User: The target is a bacterial triosephosphate isomerase.

Target sequence: MARRPLVMGNWKLNGSKAFTKELIEGLKAELANVNGCDVAIAPPVMYLAEAETALVGSKIVLGAQNVDVNVKGAFTGDISTEMLKDFGAKYIIIGHSERRTYHKESDEFIAKKFAALKKQV

Starting nanobody sequence: QVQLVETGGGLVQAGGSLRLSCAASGRGASRAVMAWFRQAPGTEREFVALITRRGNTIYADSVKGRFVISRDNDKNMAYLQMNSLKSEDTAIYYCGADLGSGDIFIIDLDAYDYWGQGTQVTVSS

Here is the predicted structure of the unmutated complex.
Amino acid sequence: MARRPLVMGNWKLNGSKAFTKELIEGLKAELANVNGCDVAIAPPVMYLAEAETALVGSKIVLGAQNVDVNVKGAFTGDISTEMLKDFGAKYIIIGHSERRTYHKESDEFIAKKFAALKKQV
Amino acid sequence: QVQLVETGGGLVQAGGSLRLSCAASGRGASRAVMAWFRQAPGTEREFVALITRRGNTIYADSVKGRFVISRDNDKNMAYLQMNSLKSEDTAIYYCGADLGSGDIFIIDLDAYDYWGQGTQVTVSS
Repeated sequence: MARRPLVMGNWKLNGSKAFTKELIEGLKAELANVNGCDVAIAPPVMYLAEAETALVGSKIVLGAQNVDVNVKGAFTGDISTEMLKDFGAKYIIIGHSERRTYHKESDEFIAKKFAALKKQV
Repeated sequence: QVQLVETGGGLVQAGGSLRLSCAASGRGASRAVMAWFRQAPGTEREFVALITRRGNTIYADSVKGRFVISRDNDKNMAYLQMNSLKSEDTAIYYCGADLGSGDIFIIDLDAYDYWGQGTQVTVSS
């Protein structure tokens, strides 16, 4: 079976508690009858918990805007893959042009994120 | 469900070249992100290169400038041209497929369940 199209709403650097609630409630109403694609949102990390709660009972999937390469330990401020999974993220954006440009993420760094995220079969 | 078959491995002298091929078949293969990983004895599998459906590429630093990944979407093939080979490139090379969204690197945390059997590359000095 072919994979369904994915439409991802990347919030970029936008959000608030009120915006999170209002947007998700609106999306659930507008997408109630959509069956031709999968829909995901990628809020800033600060709003993942609230977004996860607000998405209960809907088919809208949660994603994250970024991840760090390290798994645990002395990496103050980093966010791991497992933390994002714990908060219900199914998708993670890596290599976005804004991170390449403004955070100087190199191809090597992006490849490390990719390698850290892929499961071995 | 996607099936992957690697070919093109073999023995080559240092400084030489090899071209690996990955034939992908099954539903969704033409839209996949295609990637090469490799594993030497006693090591973890490491990333080599990937290419998206639209042709965007990422390389590991250890191979950048020496390896070129490409694809033929009509044939569902991915290729890894390996030039200026070093003994450190000796490994089993695996092709993998991720059915992600294409040009934005949106990683599906449940993806990459699809791997080939691997093809051996041995670089002699």

All structures and effects are computed, not measured, and come from comparing predicted interfaces.

Numbering each chain sequentially, what happens on mutating the binder's isoleucine 104 to valine, leucine 109 to glutamate and alanine 111 to leucine?

Expert: Predicted affinity decreases, so the starting design stays. In the binder's CDR3 loop, Leu109 rests against target Thr81, Lys85, Lys90 and Ile92, with a backbone hydrogen bond to Lys90. The other two positions only graze the target. Glutamate may be too polar to replace leucine, but the variant cannot be placed reliably.

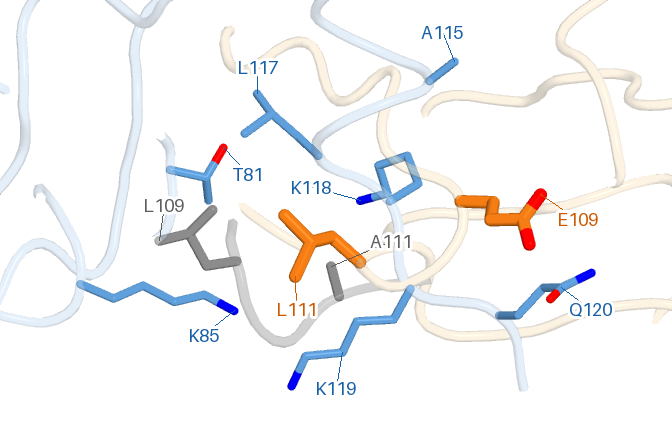
Leucine 109 to glutamate and alanine 111 to leucine, overlaid on the earlier pose, with old side chains gray, new ones orange and target residues, including Thr81 and Lys85, blue. Dashes in these pictures mark polar contacts in a single prediction; the discussion ignores those that don't recur across predictions.

User: What about aspartate 108 to valine with leucine 109 to glutamine?

Expert: Computed binding goes down. Binder Asp108 forms salt bridges with target Arg3 and Lys90, which valine cannot make, and glutamine makes position 109 polar. With no dependable pose, either could be responsible.

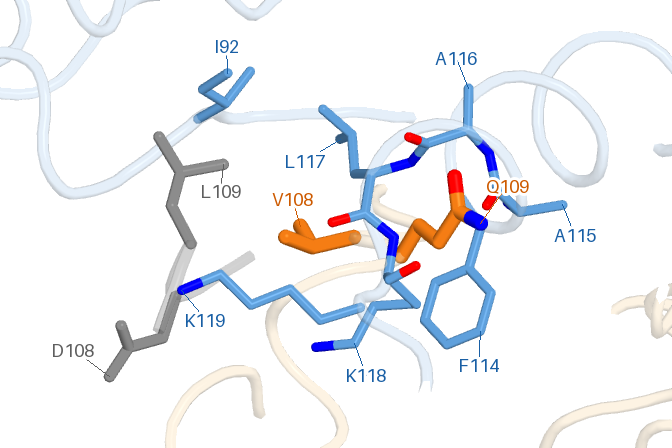
Aspartate 108 to valine and leucine 109 to glutamine, overlaid on the earlier pose, with target Ile92 and Phe114.

User: And arginine 27 to methionine, isoleucine 106 to tyrosine and aspartate 108 to glutamate?

Expert: This variant is less likely to bind, by the model. Originally, Arg27 in CDR1 touches target Met1 and Ala2, while binder Ile106 sits against target Leu6, Met8 and Tyr91. Tyrosine might crowd that hydrophobic patch, though the new arrangement is uncertain.

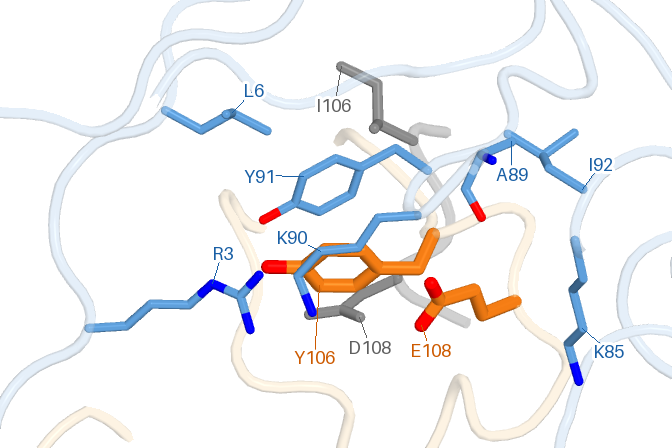
Isoleucine 106 to tyrosine and aspartate 108 to glutamate, overlaid on the earlier pose, with target Arg3, Leu6 and Tyr91.

User: How do alanine 111 to glutamine and tyrosine 112 to aspartate fare?

Expert: Predicted affinity decreases. The original CDR3 residues only brush target Lys119 and Val121, and the variant has no reliable pose, so contacts do not explain the drop.

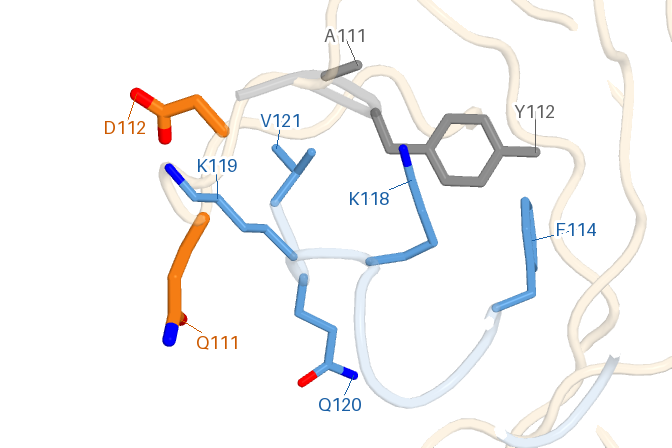
Alanine 111 to glutamine and tyrosine 112 to aspartate, overlaid on the earlier pose, with target Lys119 and Val121.

User: What about phenylalanine 105 to tryptophan with leucine 109 to valine?

Expert: Computed binding goes down. Binder Phe105 lies against target Ile94, and their backbones share a hydrogen bond. Tryptophan may be too bulky there, or valine too short to fill the leucine's place, but the pose is too uncertain to tell.

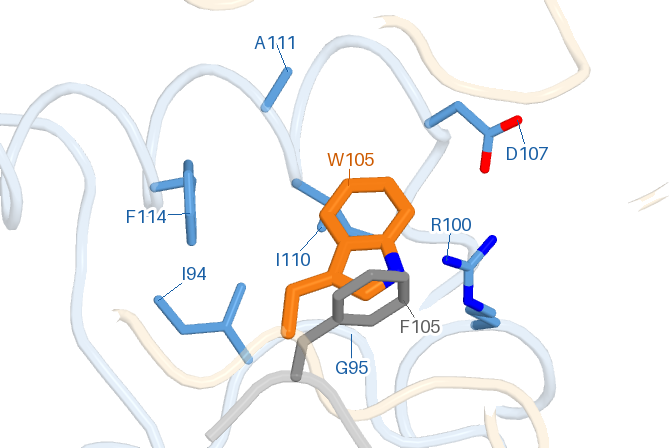
Phenylalanine 105 to tryptophan, with target Ile94, Ile110 and Phe114.

User: And phenylalanine 105 to tyrosine with alanine 111 to glutamine?

Expert: Predicted affinity increases, making this the best design so far. Binder Tyr105 keeps both interactions with target Ile94 and also reaches Ile110. Binder Gln111 gains a backbone hydrogen bond to target Lys118. The whole pose shifts, rearranging framework and CDR2 contacts, so neither mutation earns the credit alone.

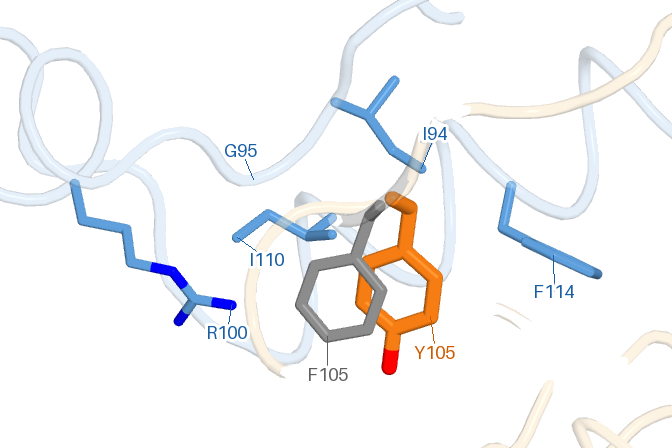
Phenylalanine 105 to tyrosine, with target Ile94, Ile110 and Phe114.

User: From there, what do aspartate 108 to glycine and tyrosine 114 to asparagine do?

Expert: They make it less likely to bind, by the model. Binder Gly108 loses the salt bridge to target Lys90 and the packing against Tyr91, and binder Gln111 loses its hydrogen bond. Asn114 gives up only a faint touch on target Met1. Glycine may also loosen the loop.

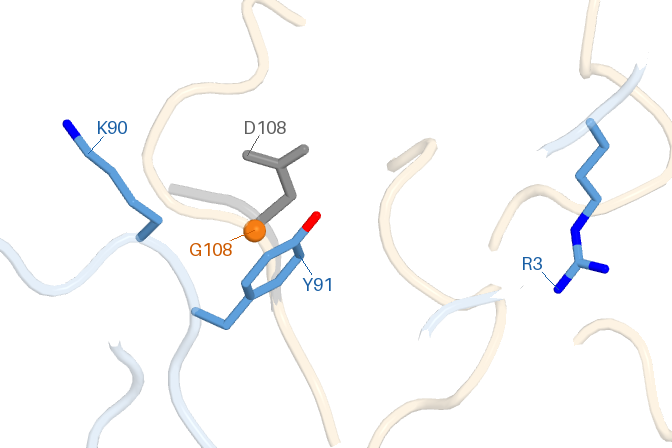
Aspartate 108 to glycine, with target Arg3, Lys90 and Tyr91.

User: What about aspartate 103 to valine, isoleucine 104 to histidine and aspartate 108 to tryptophan?

Expert: Computed binding goes down sharply. In the best design so far, binder Asp103 has a backbone hydrogen bond to target Arg100, and binder Ile104 touches target His96. Removing two charges while adding bulk may disrupt CDR3, but no trustworthy pose shows how.

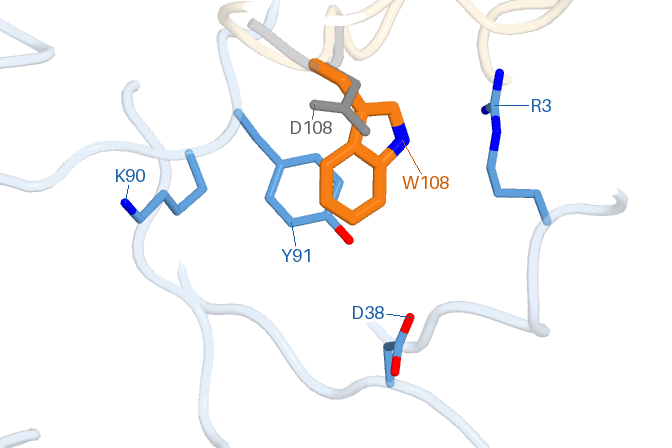
Aspartate 108 to tryptophan, with target Arg3, Lys90 and Tyr91.

User: And aspartate 103 to leucine with isoleucine 106 to methionine?

Expert: Predicted affinity decreases greatly, and the binder cannot be placed with confidence. Flexible methionine may fit target Met8 and Tyr91 less snugly than branched isoleucine. Both variants replacing binder Asp103 with a hydrophobic residue fare badly, suggesting that it matters, although neither isolates it.

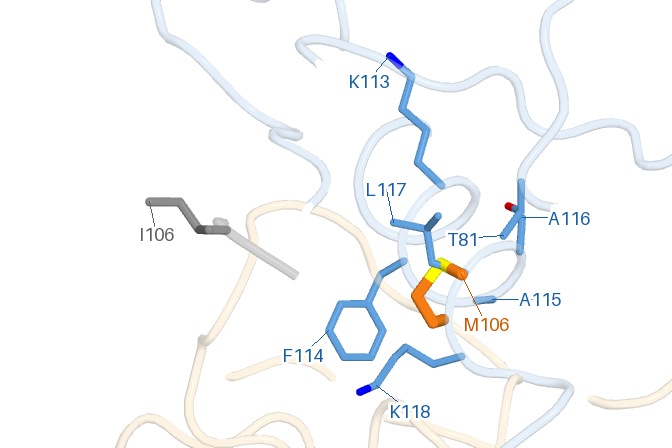
Isoleucine 106 to methionine, overlaid on the earlier pose, with target Phe114 and Leu117.

User: How about isoleucine 104 to glutamate with tyrosine 112 to phenylalanine?

Expert: Computed binding goes up, and both mutations carry forward. Binder Glu104 touches target Ile93 as well as His96. Binder Phe112 stays against target Lys118 but leaves Phe114 and Val121. In CDR2, Thr52 and Asn56 gain hydrogen bonds to target Asp107, so the benefit may be partly indirect.

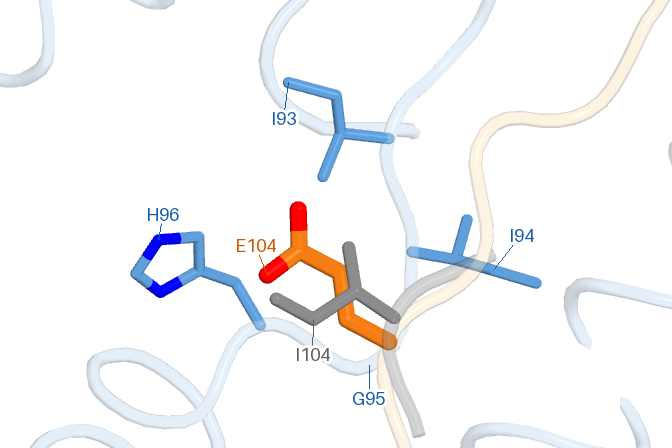
Isoleucine 104 to glutamate, with target Ile93 and His96.

User: What follows from threonine 52 to tyrosine, arginine 53 to tryptophan and aspartate 108 to proline?

Expert: The variant is more likely to bind, by the model, and becomes the best design so far. Binder Tyr52 trades a hydrogen bond with target Asp107 for one with Arg100, and lies against Asp107 and Ile110. Position 53 has no lasting contact either way. Binder Pro108 still touches target Tyr91, so the lost salt bridge to Lys90 appears dispensable here, perhaps because proline stiffens the loop.

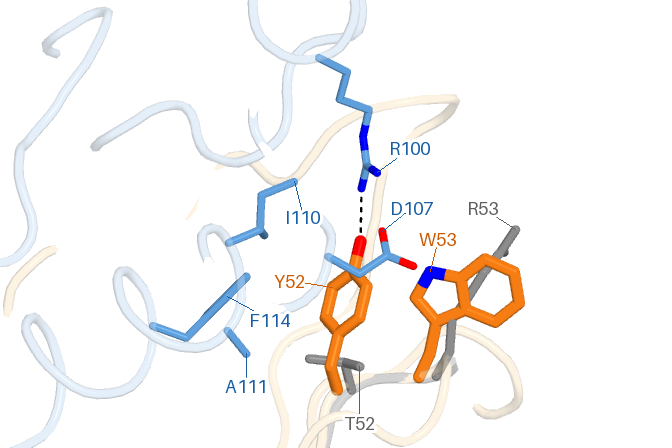
Threonine 52 to tyrosine and arginine 53 to tryptophan, with target Arg100, Asp107 and Ile110.

User: And tyrosine 105 to glutamate with phenylalanine 112 to leucine?

Expert: Predicted affinity decreases steeply. Binder Glu105 keeps the backbone bond to target Ile94, but its side chain leaves Ile94 and Phe114 for His96 and Ser97. Binder Leu112 still touches target Lys118. Lost aromatic packing at position 105 is a plausible cause, though not an isolated one.

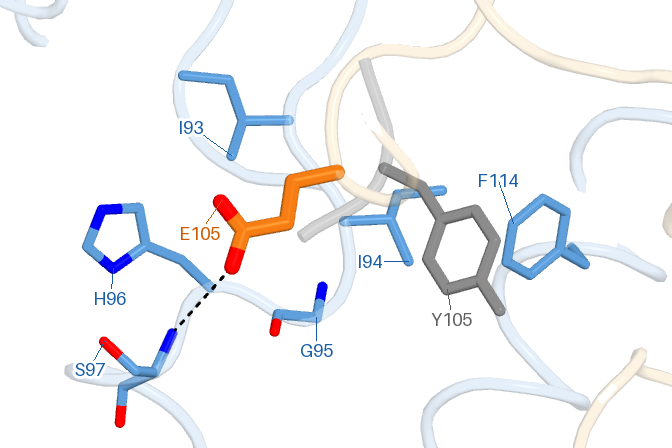
Tyrosine 105 to glutamate, with target Ile94, His96, Ser97 and Phe114.

User: What about serine 30 to glycine with isoleucine 58 to phenylalanine?

Expert: Computed binding is about the same, so neither is kept. Position 30 in CDR1 has no stable contact, and Phe58 in CDR2 covers target Ala111, Lys112 and Ala115, just as isoleucine does.

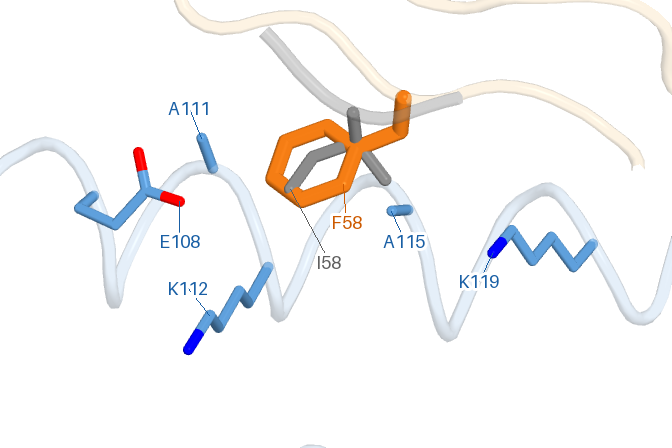
Isoleucine 58 to phenylalanine, with target Ala111, Lys112 and Ala115.

User: How do tyrosine 52 to proline and tyrosine 105 to phenylalanine fare?

Expert: By the model, this variant is far less likely to bind. Binder Pro52 loses target Arg100, Asp107 and Ile110 and merely grazes Ala111. Binder Phe105 retains target Phe114 and the backbone bond to Ile94, but no longer packs against the latter. The larger contact loss points toward position 52, without proving it.

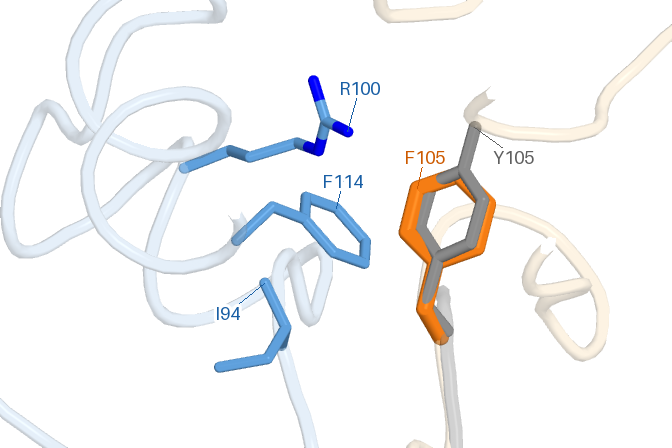
Tyrosine 105 to phenylalanine, with target Ile94, Arg100 and Phe114.

User: And alanine 32 to serine, isoleucine 58 to phenylalanine and glycine 100 to leucine?

Expert: Predicted affinity increases, and all three carry forward. Leu100 in CDR3 adds hydrophobic contact with target Phe114, where glycine had none. Binder Ser32 makes no steady contact, and Phe58 keeps the same partners, as in the earlier neutral variant. Leucine is therefore the likeliest contributor, although binder Tyr52 also switches its hydrogen bond from target Arg100 to Asp107.

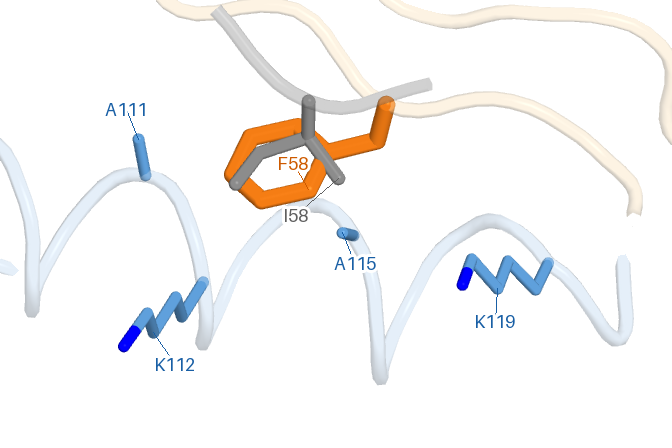
Isoleucine 58 to phenylalanine, with target Ala111, Lys112 and Ala115.

User: What about tyrosine 52 to arginine, leucine 109 to lysine and phenylalanine 112 to leucine?

Expert: Computed binding goes down sharply, leaving no reliable pose. The binder loses the tyrosine ring lying along the target helix from Asp107 to Phe114, and the phenylalanine ring against target Lys118. Its new lysine could also be repelled by target Lys85 and Lys90. Any of these may contribute.

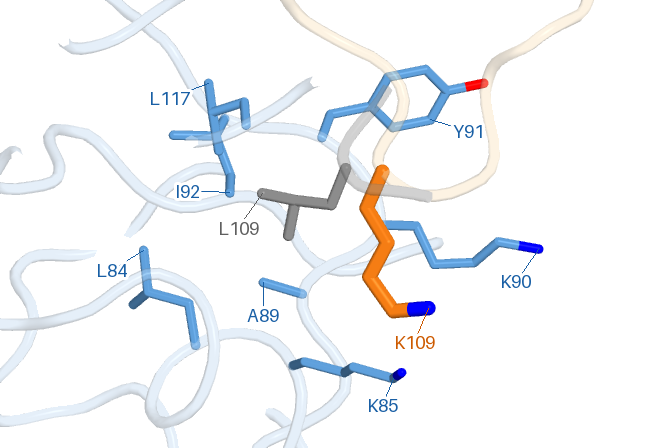
Leucine 109 to lysine, with target Lys85, Lys90 and Ile92.

User: And tyrosine 59 to aspartate with serine 101 to aspartate?

Expert: Predicted affinity is essentially unchanged, and the best design so far stands. Binder Tyr59 only skims target Lys119, while Ser101 and both new aspartates lack steady contacts, which probably explains the indifference.

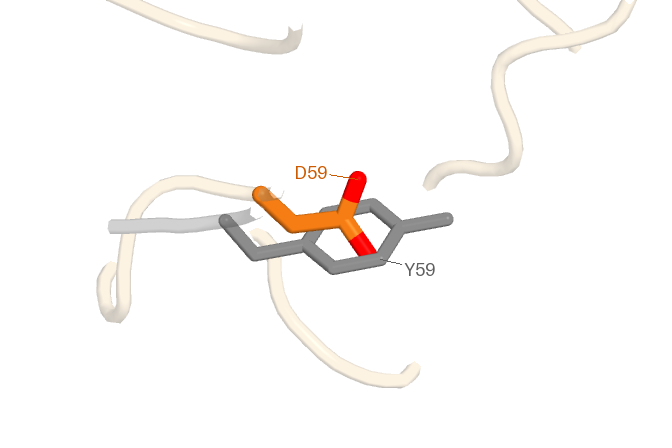
Tyrosine 59 to aspartate, with no target residue close enough to draw.

User: Which design is best overall, and what does this target want?

Expert: The design that gained Ser32, Phe58 and Leu100 is best, and by the model it is far more likely to bind than the start. It also carries Tyr52, Trp53, Glu104, Tyr105, Pro108, Gln111 and Phe112.

Its sequence: QVQLVETGGGLVQAGGSLRLSCAASGRGASRSVMAWFRQAPGTEREFVALIYWRGNTFYADSVKGRFVISRDNDKNMAYLQMNSLKSEDTAIYYCGADLLSGDEYIIPLDQFDYWGQGTQVTVSS

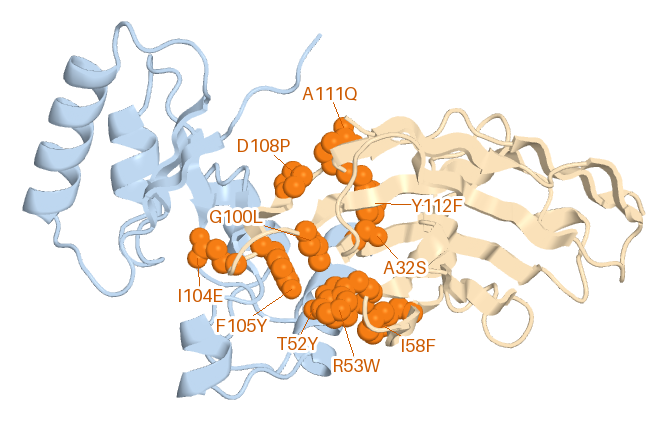
The final complex, with the target pale blue, the binder pale orange and side chains that differ from the start as orange spheres.

The predictions favor a CDR3 running along a target strand, with binder Tyr105, Ile107 and Leu109 making backbone hydrogen bonds to target Ile94, Ile92 and Lys90. They favor an aromatic ring at 105, branched hydrophobic side chains at 106 and 107, proline at 108 and leucine at 109, with Glu104 hydrogen bonding to target His96.

Against the neighboring target helix, they favor aromatic Tyr52 and a hydrophobic residue at 58 in the binder, plus Leu100 helping to cover target Phe114. Binder Arg54, Asp98 and Asp110 add salt bridges to target Asp107, Lys118 and Lys85, respectively.

They disfavor polar or smaller residues at binder position 109, hydrophobic replacements for Asp103, glutamate or tryptophan at 105, tyrosine or methionine at 106, and losing the rings at 52 or 112. Every variant combines mutations, so these preferences for single positions remain inferences.